Client: Which surface of the target does this minibinder cover?

Consultant: It lies over a strand, the adjoining loop and nearby helices of tRNA-specific adenosine deaminase from Veillonellaceae. None of these binders has been made or assayed, so structures and outcomes alike are predictions.

Client: Here is the target: MNHYDYMSLAMQEAKKALTSREIPIGAIIVLHDSVIAAAHNQCENRSDPTAHAEILAIKKASAILGNWRLTGCSLYVTIEPCPMCAGAAVNAHLSSIIYGAPNPWYGGIDSKFRIVQNPFNHAVSVIRGVCQSECQQLMDEFFDDKRHLSM

And the starting binder: GISERARRMERIMKRMLKSVNFEDPEEAKLQLGHLQNFVEKGIEEEIKSEKDAKFLRRVLKELLEKAKKQ

Folding the sequences together gives this model.
Amino acid sequence: MNHYDYMSLAMQEAKKALTSREIPIGAIIVLHDSVIAAAHNQCENRSDPTAHAEILAIKKASAILGNWRLTGCSLYVTIEPCPMCAGAAVNAHLSSIIYGAPNPWYGGIDSKFRIVQNPFNHAVSVIRGVCQSECQQLMDEFFDDKRHLSM
Amino acid sequence: GISERARRMERIMKRMLKSVNFEDPEEAKLQLGHLQNFVEKGIEEEIKSEKDAKFLRRVLKELLEKAKKQ
């Protein structure tokens, strides 16, 4: 599977958040060209400000592998990670972060901060803009639908 | 016997099976596909012994049979 195929799986995971009225951000962890964990945003459902797709995916992958260091793993996430999630990815020793659409308000990699570019730890490869338009459209549709709902 | 690397892969495979959502058949099918791919790619990348590879493929077969009974 290529980067676009994996980002499509992350988008499928993001769509699950819609049934719970969560922001549709999805993440997967890949090792050996295989998905070992998938998660979506659950901040509202868990009443937990840290329950971002990235954090939940990292936790699941750590439990699966039996190791808090995710060396060799790649994180695919539909929206640019915030500073918290970017820091978590560095701390987890992820080899790569691949993201879809930028997060101009809170992005921790390119938009507001440059967390992953810390030269004192380990290198984390970043690939940006994979399925960017599709990832952005999912976010736009969520907020447009929210404006039209009487809830 | 079986290497520690192969034993670690066996443990990971069992955890992956435990994480499968069998209440959603389409999701379960996808997750089981990820498990199968993980084993084949993991053998190619990390396993040098044919004995270890044969062991891991046998474990995979057993886990997939258990999954069919869900």
């Amino acid at each position: 599977m290529n980067h676009y195929d994996y980002m499509s799986l992350a988008m499928q995971e993001a769509k699950k958040a819609l049934t719970s009225r969560e922001i549709p951000i999805g993440a997967i962890i890949v090792l050996h060209d295989s998905v070992i964990a998938a998660a979506h945003n659950q901040c509202e459902n868990r009443s937990d400000p840290t329950a971002h797709a990235e954090i939940l995916a990292i936790k699941k992958a750590s439990a699966i592998l039996g190791n808090w260091r995710l060396t060799g793993c790649s994180l695919y996430v539909t929206i640019e990670p915030c500073p918290m999630c970017a820091g978590a990815a560095v701390n987890a020793h992820l080899s790569s972060i691949i993201y879809g659409a930028p997060n101009p308000w809170y992005g921790g990699i390119d938009s507001k901060f440059r967390i992953v570019q810390n030269p004192f730890n380990h290198a984390v490869s970043v690939i940006r803009g994979v399925c960017q338009s599709e990832c952005q459209q999912l976010m736009d549709e969520f907020f447009d639908d929210k404006r039209h709902l009487s809830m | 016997g079986i290497s520690e690397r192969a034993r670690r892969m066996e443990r990971i495979m069992k955890r992956m099976l435990k994480s499968v959502n069998f209440e959603d058949p389409e999701e379960a099918k996808l997750q089981l596909g990820h498990l199968q791919n993980f084993v084949e790619k993991g053998i190619e990348e990390e396993i040098k012994s044919e004995k270890d590879a044969k062991f891991l493929r046998r474990v995979l077969k057993e886990l997939l049979e258990k999954a069919k009974k869900q």

The first trial combines the binder mutations Met16Val, Phe38Lys and Lys41Tyr. On the target, Met16 touches Ile36 and Ile64, Phe38 touches His32, Ser34 and Ile36, and Lys41 meets His32 and Asp33. What happens?

Consultant: The variant ranks far lower, with no reliable placement on the target. Losing hydrophobic bulk around Ile36 is a plausible cause, but the mutations cannot be judged separately.

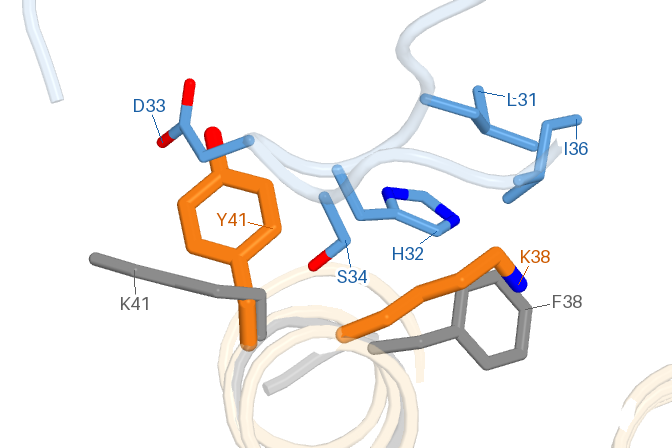
Phe38Lys and Lys41Tyr are overlaid on the starting pose near target His32, Asp33 and Ile36, with old side chains gray, new ones orange and target residues blue. The close-ups each come from a single predicted structure, whose polar contacts are dashed; the text follows the consensus of the predictions, so the two can differ.

Client: What about Lys41Leu alone, beside target His32 and Asp33?

Consultant: Predicted binding is greatly reduced. Leucine touches both residues too, so the contacts don't explain it. Perhaps this polar, acidic loop prefers a positive neighbor.

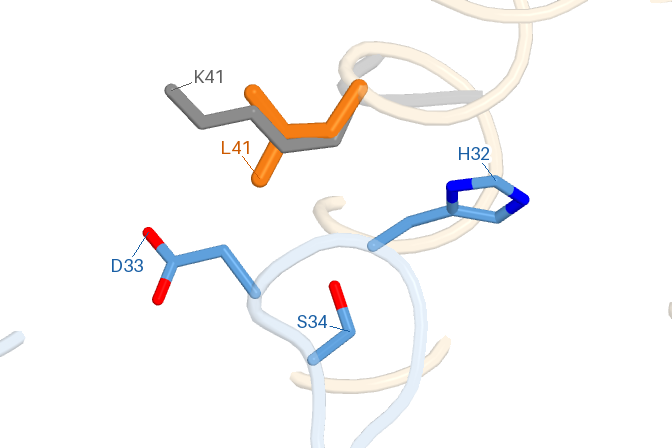
Lys41Leu is shown with target His32, Asp33 and Ser34.

Client: And Met16Gln, where methionine rests against target Ile36 and Ile64?

Consultant: It is strongly disfavored by the calculation. Glutamine keeps Ile64 but loses Ile36. Though similar in length to methionine, it ends in a polar amide, probably a poor match for two isoleucines.

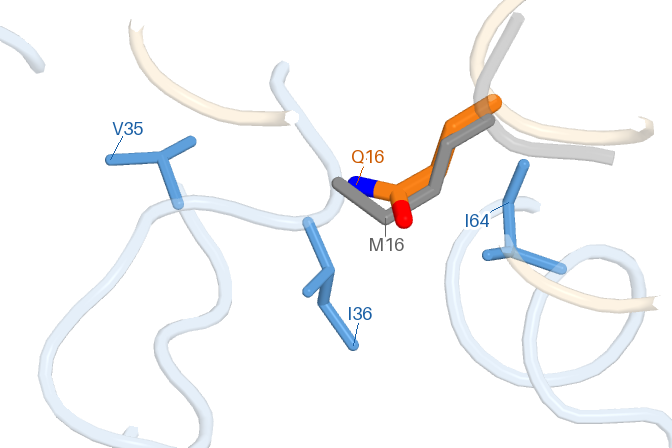
Met16Gln appears beside target Val35, Ile36 and Ile64.

Client: Next come His34Ile and Glu45Asp. His34 lies against target Val35, and Glu45 hydrogen-bonds to target His32.

Consultant: The pair ranks lower. Asp45 retains that bond, while Ile34 only grazes target Ser34 and Val35, and binder Asn37 loses its backbone bond to Ser34. A poorer fit along the strand may be responsible.

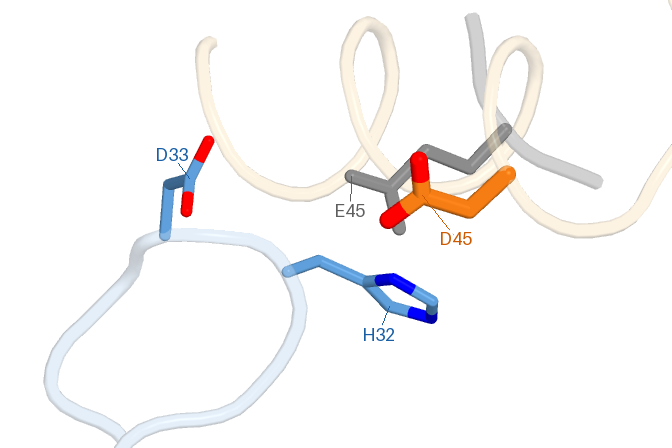
Glu45Asp is shown with target His32 and Asp33.

Client: How do Arg15Tyr, Asn37Ser and Phe38Gln fare? Arg15 bonds to the backbone of target Ile64, Asn37 bonds to target Asp33 and Ser34, and Phe38 covers target His32 and Ile36.

Consultant: They underperform badly in silico, and no dependable pose emerges. Hydrogen bonds and aromatic packing probably suffer together.

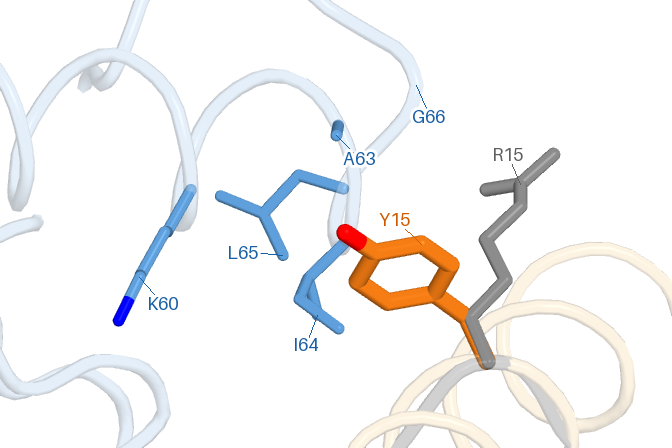
Arg15Tyr is overlaid on the starting pose near target Ala63, Ile64 and Leu65.

Client: Consider Ile12Gly, Glu27Gln and Gly42Asn. Ile12 touches target Leu65, Glu27 forms a salt bridge with target Lys16, and Gly42 skims target His32.

Consultant: This set is expected to hurt considerably, and the binder's position becomes uncertain. Glycine removes a hydrophobic side chain and tends to destabilize helices, but the other mutations may contribute.

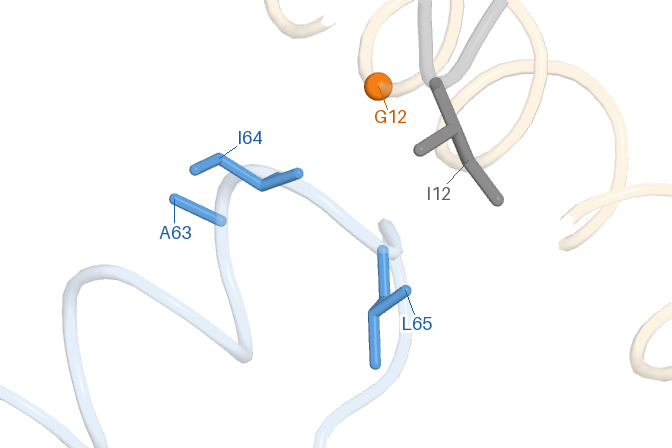
Ile12Gly appears with target Ala63, Ile64 and Leu65.

Client: What of Leu60Ala, in the binder's third helix? That leucine has no consistent target contact.

Consultant: It ranks higher and replaces the start as the baseline. Alanine has no consistent contact either, and binder Lys41 loses touch with target Asp33. The interface offers no explanation; the binder's helices might settle together differently.

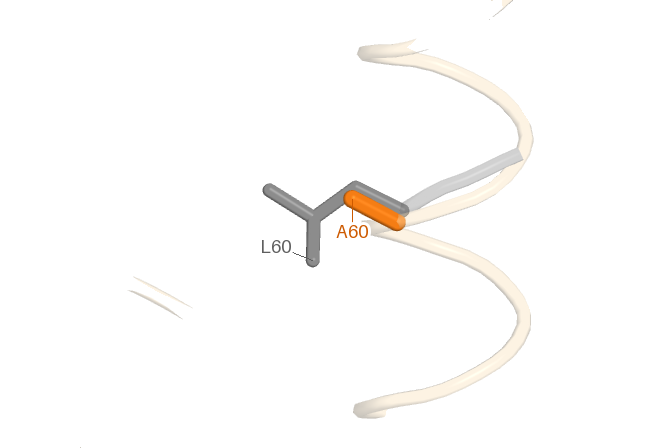
Leu60Ala is shown with no target residue near enough to draw.

Client: On that baseline come Val39Ala and Glu45Lys. Val39 makes no lasting target contact, while Glu45 bonds to target His32.

Consultant: Predicted binding is improved, and both carry forward. Lys45 still lies against His32, giving up the hydrogen bond but forming a salt bridge with target Asp33. That charge pairing may help, although Val39Ala could matter too.

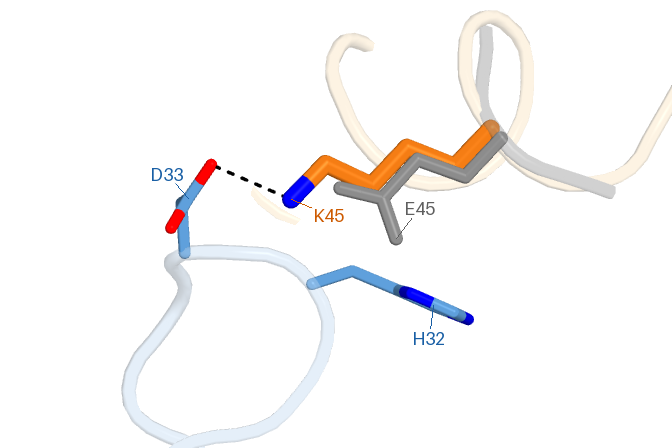
Glu45Lys is shown beside target His32 and Asp33.

Client: Then Met9Leu, His34Gln and Lys66Glu? Of the old residues, only His34 steadily touches the target, at Val35.

Consultant: The combination outperforms the baseline in silico and takes its place. Gln34 keeps the Val35 contact and adds a hydrogen bond to its backbone, while the other two remain off the interface. That bond is a plausible contributor, though not isolated here. Some contacts disappear, including the Lys45 salt bridge.

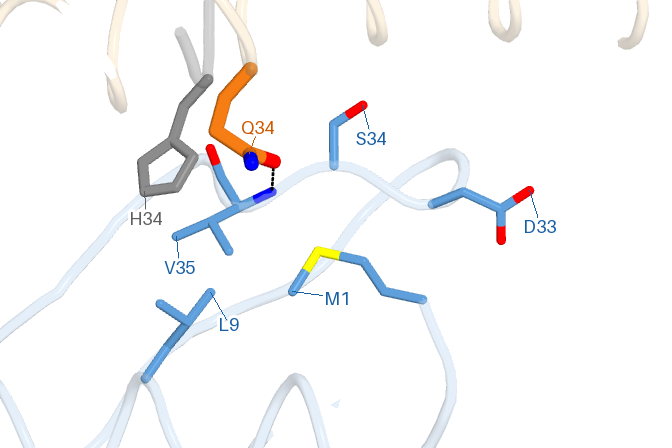
His34Gln appears with target Asp33, Ser34 and Val35.

Client: How about Asn37Tyr? The asparagine hydrogen-bonds to target Ser34 and the backbone of Asp33.

Consultant: It ranks far lower. Tyrosine leans on both residues without bonding to either, and binder Gln34 loses its backbone partner as well. The site seems to need a compact polar group.

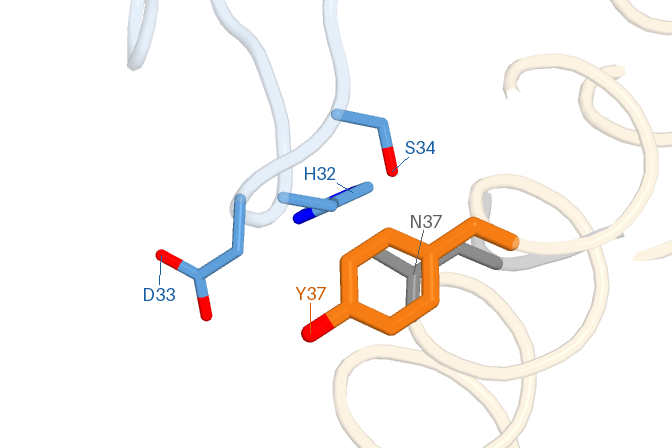
Asn37Tyr is shown with target His32, Asp33 and Ser34.

Client: And Gly42Ala with Lys61Glu? Gly42 only brushes target His32, and Lys61 has no regular target partner.

Consultant: Predicted binding is essentially unchanged, so the baseline stays. Alanine's methyl group rests on His32, but the added contact brings no evident benefit in this pairing.

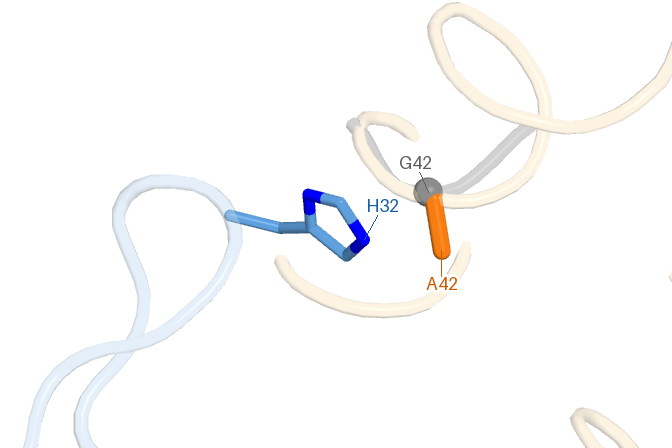
Gly42Ala appears next to target His32.

Client: What does Met16Leu do? In this baseline, methionine touches only target Ile36.

Consultant: It ranks about level and is not kept. Leucine reaches both Ile36 and Ile64 on the target. Set beside the glutamine result, this suggests that hydrophobic character and sufficient reach matter more than exact shape.

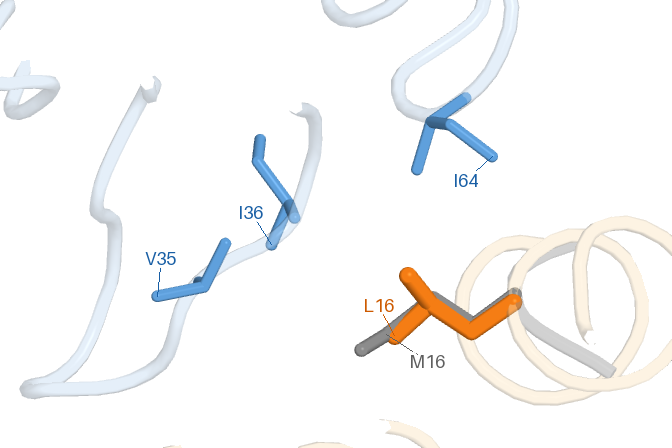
Met16Leu is shown with target Val35, Ile36 and Ile64.

Client: And Phe38Val? The ring now spans target Leu31, His32, Ser34 and Ile36.

Consultant: The calculation strongly disfavors it. Valine keeps the backbone hydrogen bond and packing with Ser34 but loses the rest. It is hydrophobic, yet apparently too small to cover this patch.

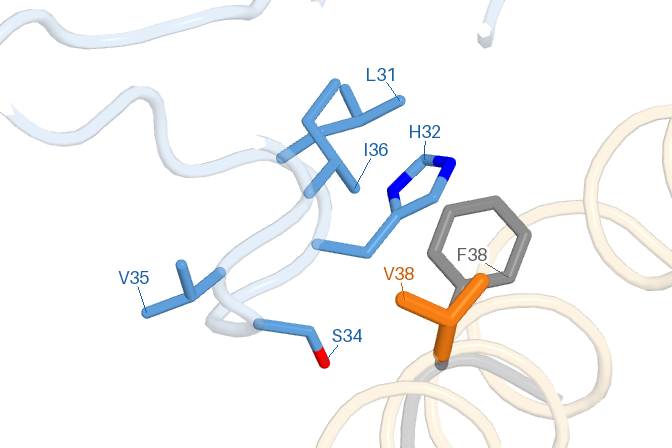
Phe38Val appears among target Leu31, His32, Ser34 and Ile36.

Client: What about Glu27Phe? The glutamate pairs with target Lys16 but sits near the like-charged Glu13.

Consultant: The ranking hardly moves, and the baseline keeps glutamate. Phenylalanine contacts target Ala38, while binder Leu30 gains target Leu9. New packing and relief of repulsion may offset the lost salt bridge.

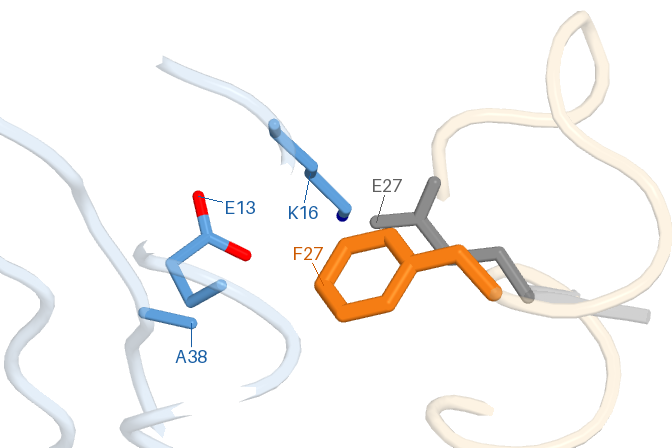
Glu27Phe is shown with target Glu13, Lys16 and Ala38.

Client: How does Gln34Leu fare, given that glutamine touches target Val35 and bonds to its backbone?

Consultant: Predicted binding is sharply reduced. Leucine still touches Val35, but its side chain cannot hydrogen-bond. Binder Met16 also loses target Ile36, and Phe38 loses target Leu31. The amide probably helps hold the helix in register with the strand.

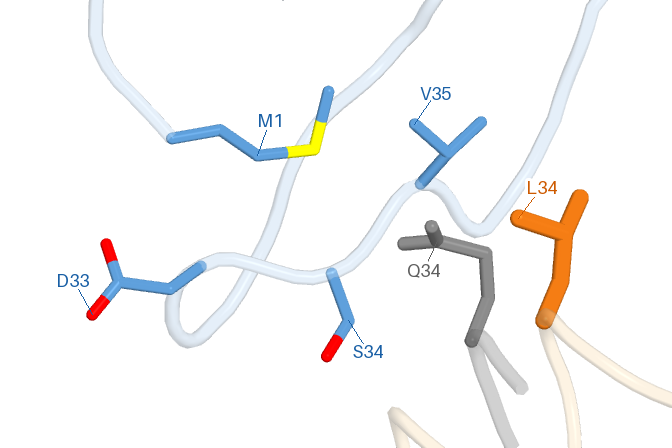
Gln34Leu appears beside target Asp33, Ser34 and Val35.

Client: And Ile12Leu with Gln34Ile? Ile12 meets target Leu65, and Gln34 has that bond to Val35.

Consultant: They rank far lower, without a trustworthy pose to inspect. This fits the other aliphatic replacements at binder position 34, although Ile12Leu may share responsibility.

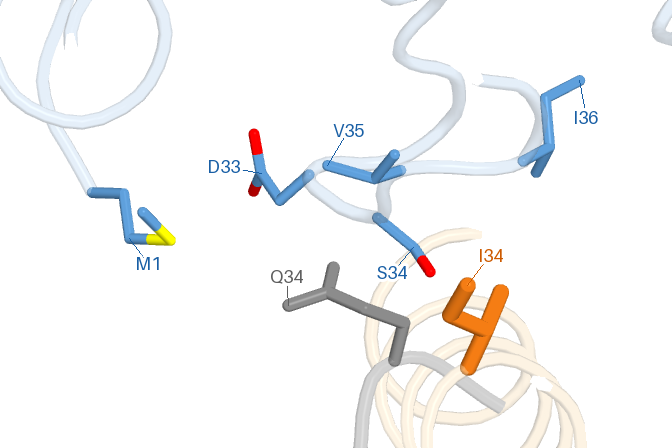
Gln34Ile is shown with target Ser34, Val35 and Ile36.

Client: Which design is best overall?

Consultant: The baseline from the ninth trial, carrying Met9Leu, His34Gln, Val39Ala, Glu45Lys, Leu60Ala and Lys66Glu. It ranks far higher than the start, and its interface is confidently predicted.

Its sequence is: GISERARRLERIMKRMLKSVNFEDPEEAKLQLGQLQNFAEKGIEKEIKSEKDAKFLRRVAKELLEEAKKQ

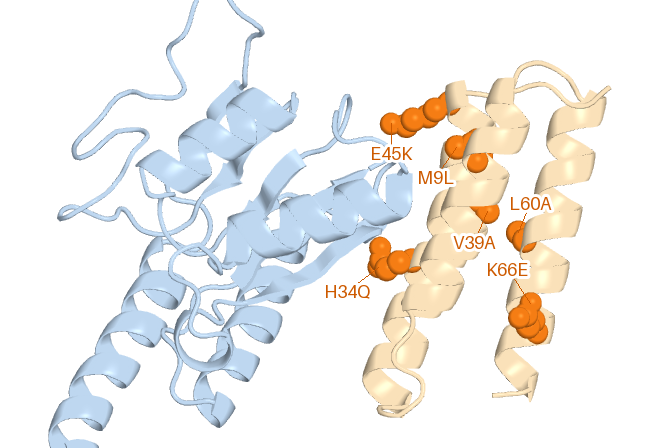
The whole final complex shows the target in pale blue and the binder in pale orange, with side chains that differ from the start as orange spheres.

Client: So what does this target want from a binder?

Consultant: The predictions favor a second helix that combines hydrogen bonding and packing along target residues Leu31 to Ile36. That means amides at binder positions 34 and 37 to meet the target's backbone, and a large hydrophobic side chain, here phenylalanine, at 38. Beside the target's His32 and Asp33 loop, lysine is preferred to leucine at 41. Lys45 has support only as part of a pair, and Glu46 bonds to His32 but is never varied.

On the first helix, the calculation favors methionine or leucine at 16, against target Ile36. Ile12 and Arg15 cover target Leu65 and Ile64, though neither is changed alone. Position 27 appears tolerant, and away from the interface alanine is favored over leucine at 60.

The changes to avoid, as modelled, are aliphatic residues at 34, a bulky ring at 37, a small side chain at 38 and a polar one at 16.